User: The target is a BTB domain-containing protein from Acanthoscelides obtectus.

Target sequence: MEKAENWQSKYCLQSKQHPQQTTIALCSFMEQQNFVDVAICCEKRVLHVHKVVLAANSALFKEELDKNSSVDHVVITGCEFSVVKSLVEFMYCGSTIVSDEHLKYLVAAARTLQMKALENLTLGCTLPADMIVIPKPQFLSKKPKYPAPVSSNPAPVSSSNLYIPNKDNRKLRI

Starting binder: EEIYVSFDEDNGIVTITLYDDDDDDDEDYREVSVKLKQGEPYRVNMYDYDGNDLRSFLLLRLPKEQ

All structures and binding effects here are computed, not measured.

The first candidate changes the binder's phenylalanine 7 to lysine, leucine 58 to glutamine and proline 63 to leucine. What happens?

Reply: It is expected to be a much weaker binder, with no reliable placement. Binder Phe7 lay against target Thr77, Pro63 against Ala108, Ala109 and Thr112, and Leu58 against Phe61 and Val74, a greasy patch that probably suits glutamine poorly.

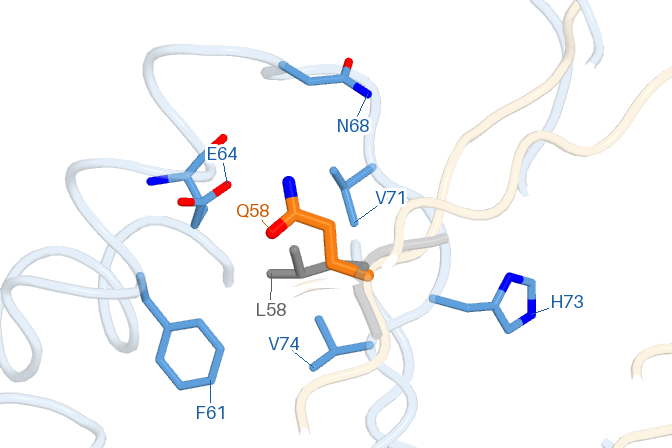
Leucine 58 to glutamine, overlaid on the earlier pose near Phe61 and Val74, with old side chain gray, new orange and target blue. Each close-up shows one of several predicted models, with close polar atoms joined by dashes; the text goes by what most predictions agree on, which may be fewer bonds.

User: What about asparagine 45, serine 56 and leucine 60, each to tyrosine?

Reply: The calculation strongly disfavors this and finds no trustworthy complex. Binder Ser56 hydrogen-bonded to target Asn68, and binder Leu60 met target Leu60 and Phe61. Bulky rings may crowd these sites.

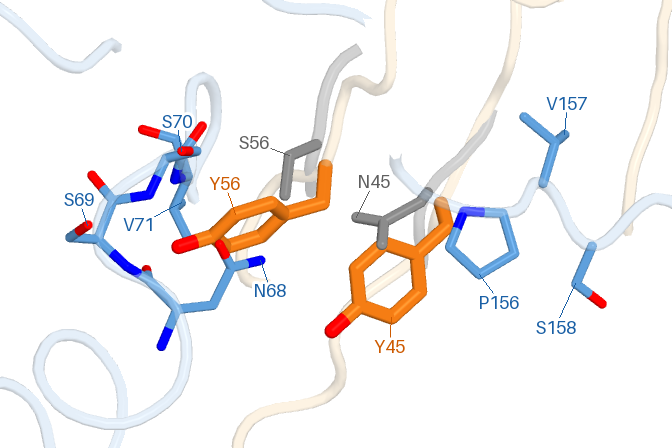
Serine 56 and asparagine 45 to tyrosine, overlaid on the earlier pose near target Asn68 and Val71.

User: Isoleucine 13 to valine, arginine 30 to leucine and glycine 39 to histidine?

Reply: These are expected to hurt. The binder docks differently, with Leu30 reaching target Arg170 and His39 hydrogen-bonding to Thr112. Those gains don't explain the decline.

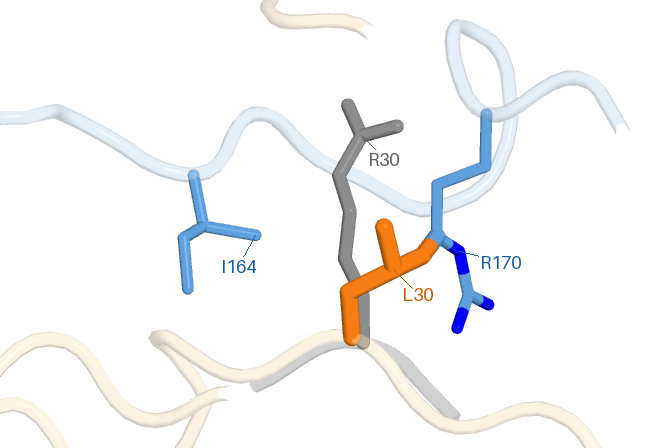
Arginine 30 to leucine near target Ile164 and Arg170, with the old binder overlaid on the new pose.

User: Aspartate 8 to phenylalanine, glutamate 9 to histidine and leucine 60 to valine?

Reply: A weaker binder is expected. Binder His9 reaches target Thr77, and Val60 keeps the backbone hydrogen bonds to Val75 and Thr77. However, it loses target Leu60 and Phe61, perhaps being too short.

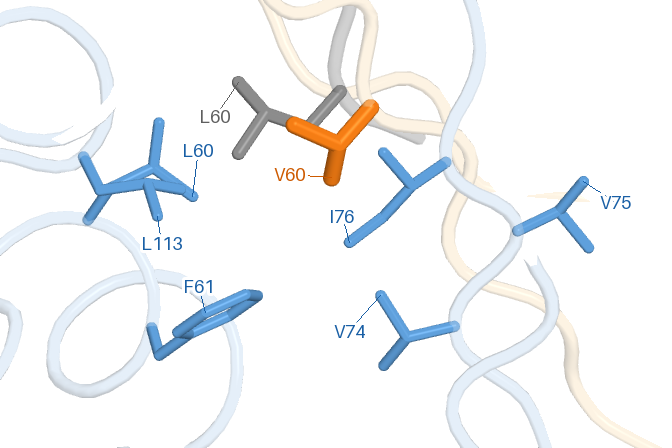
Leucine 60 to valine near target Leu60 and Phe61.

User: Proline 41 to aspartate, asparagine 45 to lysine and tyrosine 47 to arginine?

Reply: This should hurt badly, and the docking becomes uncertain. Binder Pro41 rested against target Leu60 and Glu64, where aspartate could meet charge repulsion.

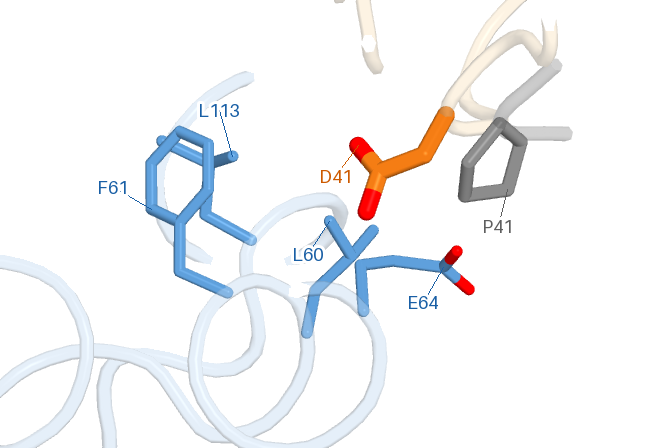
Proline 41 to aspartate, overlaid on the earlier pose near target Leu60 and Glu64.

User: Asparagine 52 to leucine, proline 63 to leucine and glutamate 65 to valine?

Reply: The calculation heavily disfavors them and cannot place the binder dependably. Its Pro63 and Glu65 lay along the target helix carrying Tyr105 and Ala109. Both candidates with Leu63 fare poorly, hinting that proline's rigidity matters, though neither isolates it.

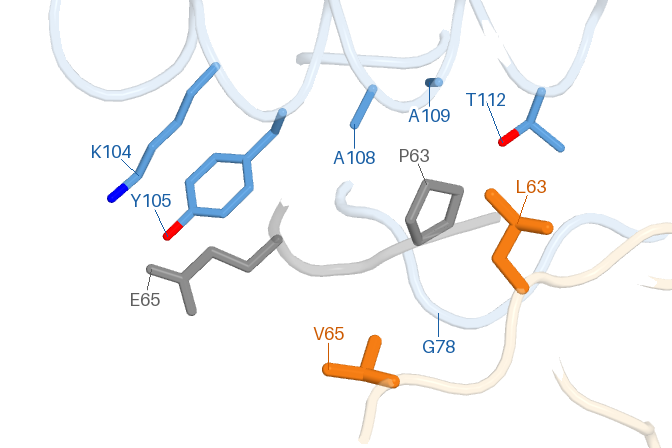
Proline 63 to leucine and glutamate 65 to valine, overlaid on the earlier pose near target Tyr105 and Ala109.

User: Glutamate 1 to glycine, proline 41 to serine and glutamate 65 to proline?

Reply: These are expected to help, and this becomes the working design. Binder Ser41 hydrogen-bonds to target Glu64, while Pro65 keeps Tyr105 and adds Lys104. A small hydrogen-bond donor suits an acidic neighbor, and proline may steady the tail, but their contributions can't be separated.

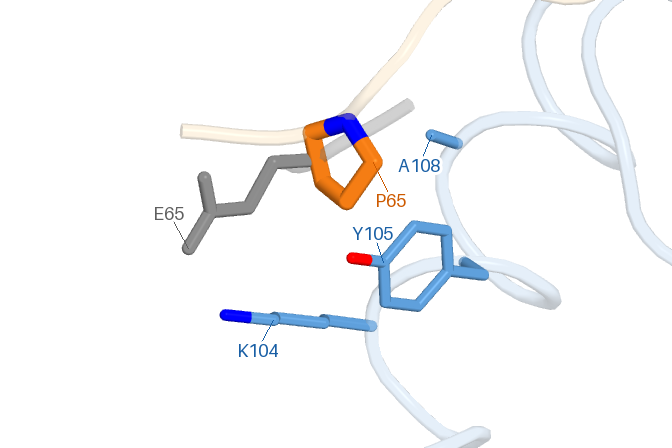
Glutamate 65 to proline near target Lys104 and Tyr105.

User: Arginine 43 to lysine, tyrosine 47 to phenylalanine and leucine 62 to glutamine?

Reply: Binding is predicted to be much weaker than the working design's. Binder Lys43 gives up arginine's salt bridge with target Glu64 and turns to Asn68. Gln62 hydrogen-bonds to Thr112, but puts a polar amide beside Ile76, Cys79 and Ala109, probably a costly burial.

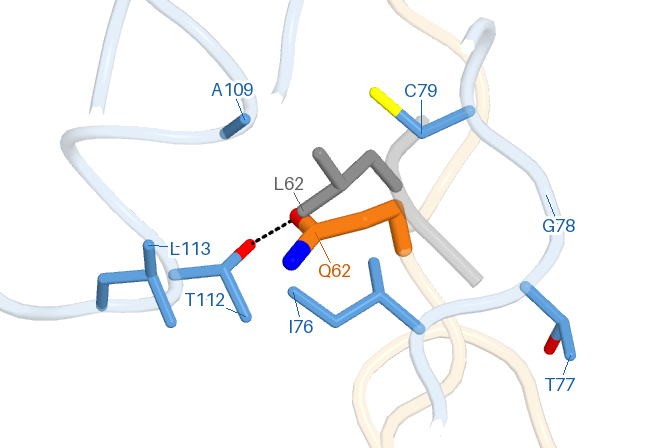
Leucine 62 to glutamine near target Ile76, Cys79 and Thr112.

User: Valine 5 to serine, leucine 60 to isoleucine and leucine 62 to isoleucine?

Reply: The calculation favors this, so all three mutations enter the working design. Binder Ile60 reaches target Leu60, Phe61 and Leu113, and Ile62 adds Gly78 and Ala108. Better hydrophobic filling plausibly outweighs Ser5 drawing away from target Val75 and the loss of Ser41's hydrogen bond.

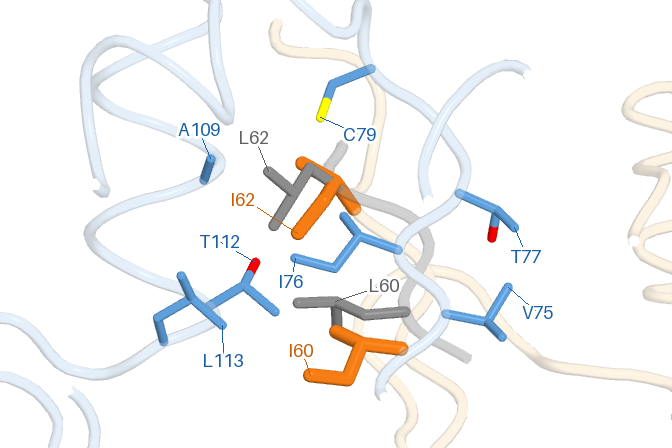
Leucines 60 and 62 to isoleucine near target Ile76, Ala109 and Leu113.

User: Leucine 54 to methionine, serine 56 to threonine and arginine 61 to lysine?

Reply: They are expected to hurt considerably. Binder Thr56 retains the backbone bonds to target Asp72 and His73, while positions 54 and 61 still only graze the target. The contacts offer no explanation.

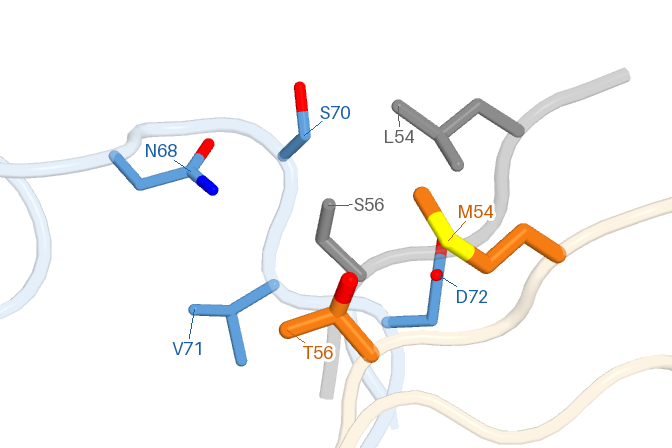
Serine 56 to threonine and leucine 54 to methionine near target Val71 and Asp72.

User: Aspartate 21 to threonine, aspartate 50 to glutamate and serine 56 to threonine?

Reply: Little change is expected, and the working design stays. Binder positions 21 and 50 lie off the interface, and Thr56 keeps serine's contacts. Threonine seems tolerable, pointing to the previous candidate's other mutations.

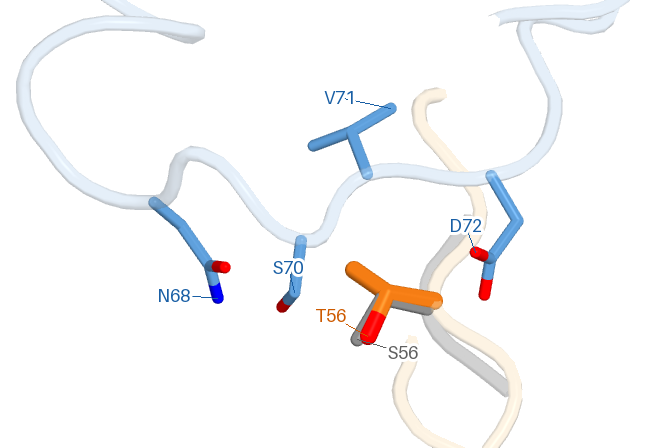
Serine 56 to threonine near target Val71 and Asp72, with the old binder overlaid on the new pose.

User: Isoleucine 16 to arginine, arginine 43 to proline and leucine 59 to phenylalanine?

Reply: This is expected to be a far weaker binder. Its Arg16 and Phe59 both touch target Val75, but Pro43 forfeits the salt bridge with Glu64. Proline may also distort the binder's strand.

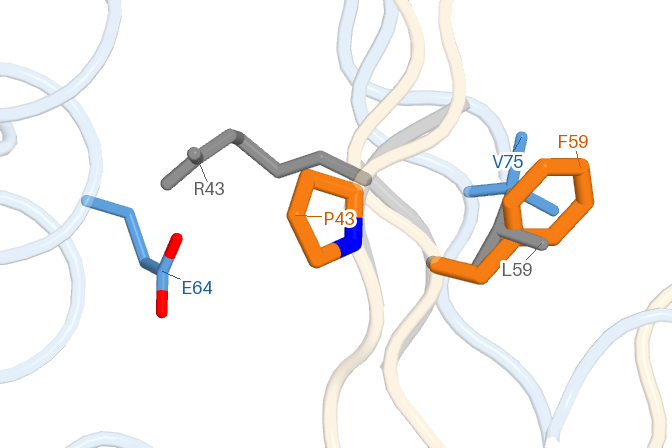
Arginine 43 to proline and leucine 59 to phenylalanine near target Glu64 and Val75, with the old binder overlaid on the new pose.

User: Tyrosine 4 to glutamine, phenylalanine 57 to isoleucine and proline 65 to alanine?

Reply: The calculation is roughly indifferent, so none is kept. Binder Ile57 still meets target His73, and Ala65 still meets Lys104 and Tyr105, suggesting neither position needs a ring.

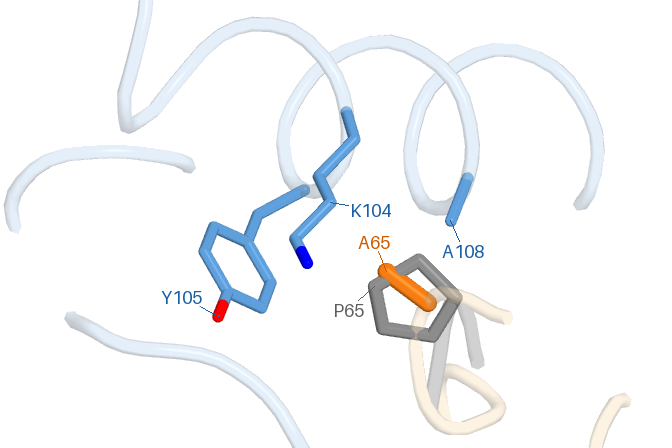
Proline 65 to alanine near target Lys104 and Tyr105.

User: Glutamate 2 to alanine, tyrosine 4 to histidine and arginine 43 to lysine?

Reply: Predicted binding is about level, leaving the working design unchanged. Binder positions 2 and 4 make no lasting contact. This time Lys43 preserves the salt bridge with target Glu64, so the charge pairing may matter more than which residue supplies it.

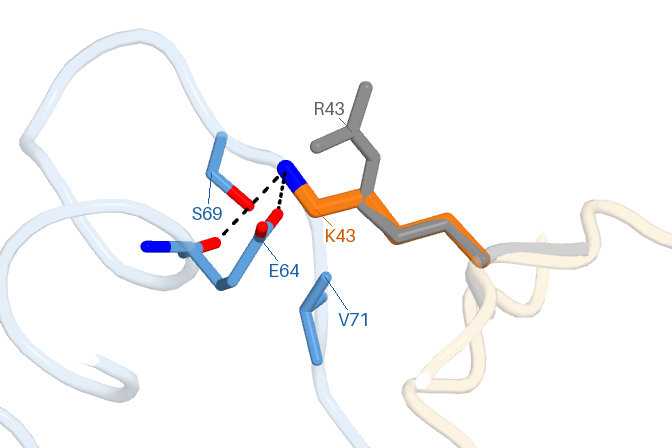
Arginine 43 to lysine near target Glu64 and Val71, with the old binder overlaid on the new pose.

User: Glutamate 2 to glycine, serine 41 to aspartate and proline 65 to methionine?

Reply: These are strongly disfavored by the calculation. Binder Met65 adds target Ala108, but Asp41 sets a negative charge near Glu64. Repulsion would fit both candidates carrying Asp41.

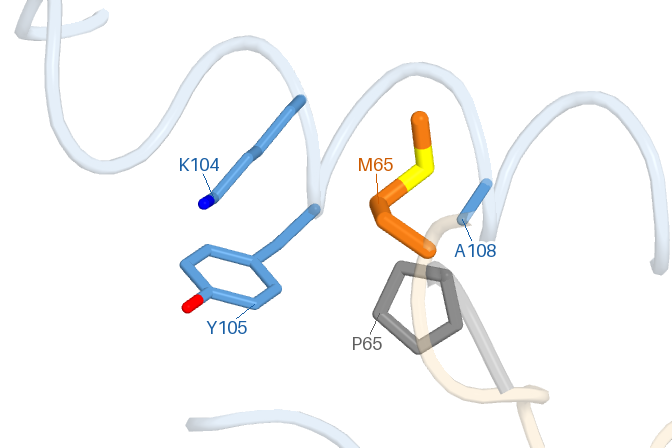
Proline 65 to methionine near target Lys104, Tyr105 and Ala108.

User: Glutamate 2 to tyrosine, isoleucine 60 to proline and proline 65 to isoleucine?

Reply: Expect this to hurt greatly, with no credible arrangement predicted. Binder Ile60 paired its backbone with target Val75 and Thr77. Proline lacks the amide hydrogen for such pairing, making it the likeliest cause.

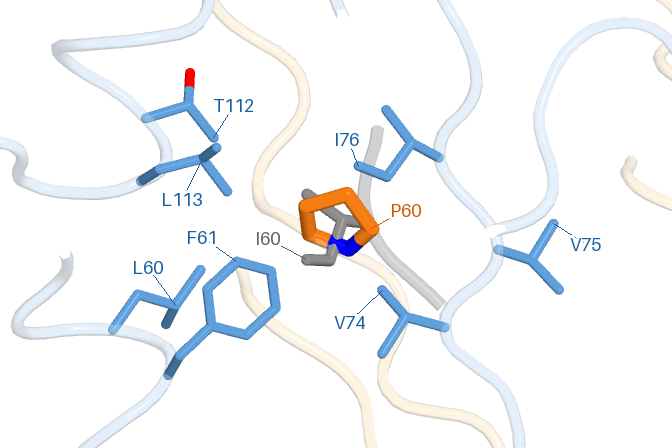
Isoleucine 60 to proline, overlaid on the earlier pose near target Phe61 and Val75.

User: Which design comes out best, and what does this target want?

Reply: The best carries binder Gly1, Ser5, Ser41, Ile60, Ile62 and Pro65. It is expected to be a much stronger binder than the start, with a confidently modelled interface.

Final sequence: GEIYSSFDEDNGIVTITLYDDDDDDDEDYREVSVKLKQGESYRVNMYDYDGNDLRSFLLIRIPKPQ

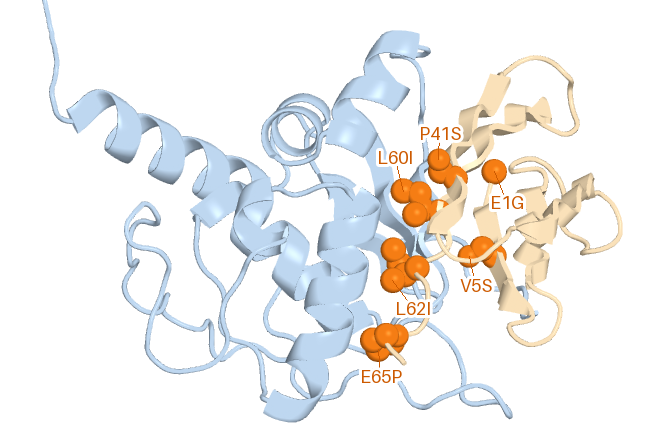
The final complex, with target pale blue, binder pale orange and mutated side chains as orange spheres.

The predictions favor a binder whose residues 56 to 62 pair backbone to backbone with target Asp72 to Thr77. Hydrophobic side chains anchor this stretch: Leu58 against target Phe61 and Val74, Ile60 against Leu60, Phe61 and Leu113, and Ile62 between Ile76 and the Ala109 helix. Around it, they favor a positive residue at binder position 43 bridging to target Glu64, serine or threonine at 56, proline at 63, and a compact residue at 65 beside target Tyr105.

Though mutations were never tested singly, the predictions argue against aspartate at binder position 41, proline at 43 or 60, glutamine at 58 or 62, tyrosine at 56 or 60, and a side chain as short as valine at 60.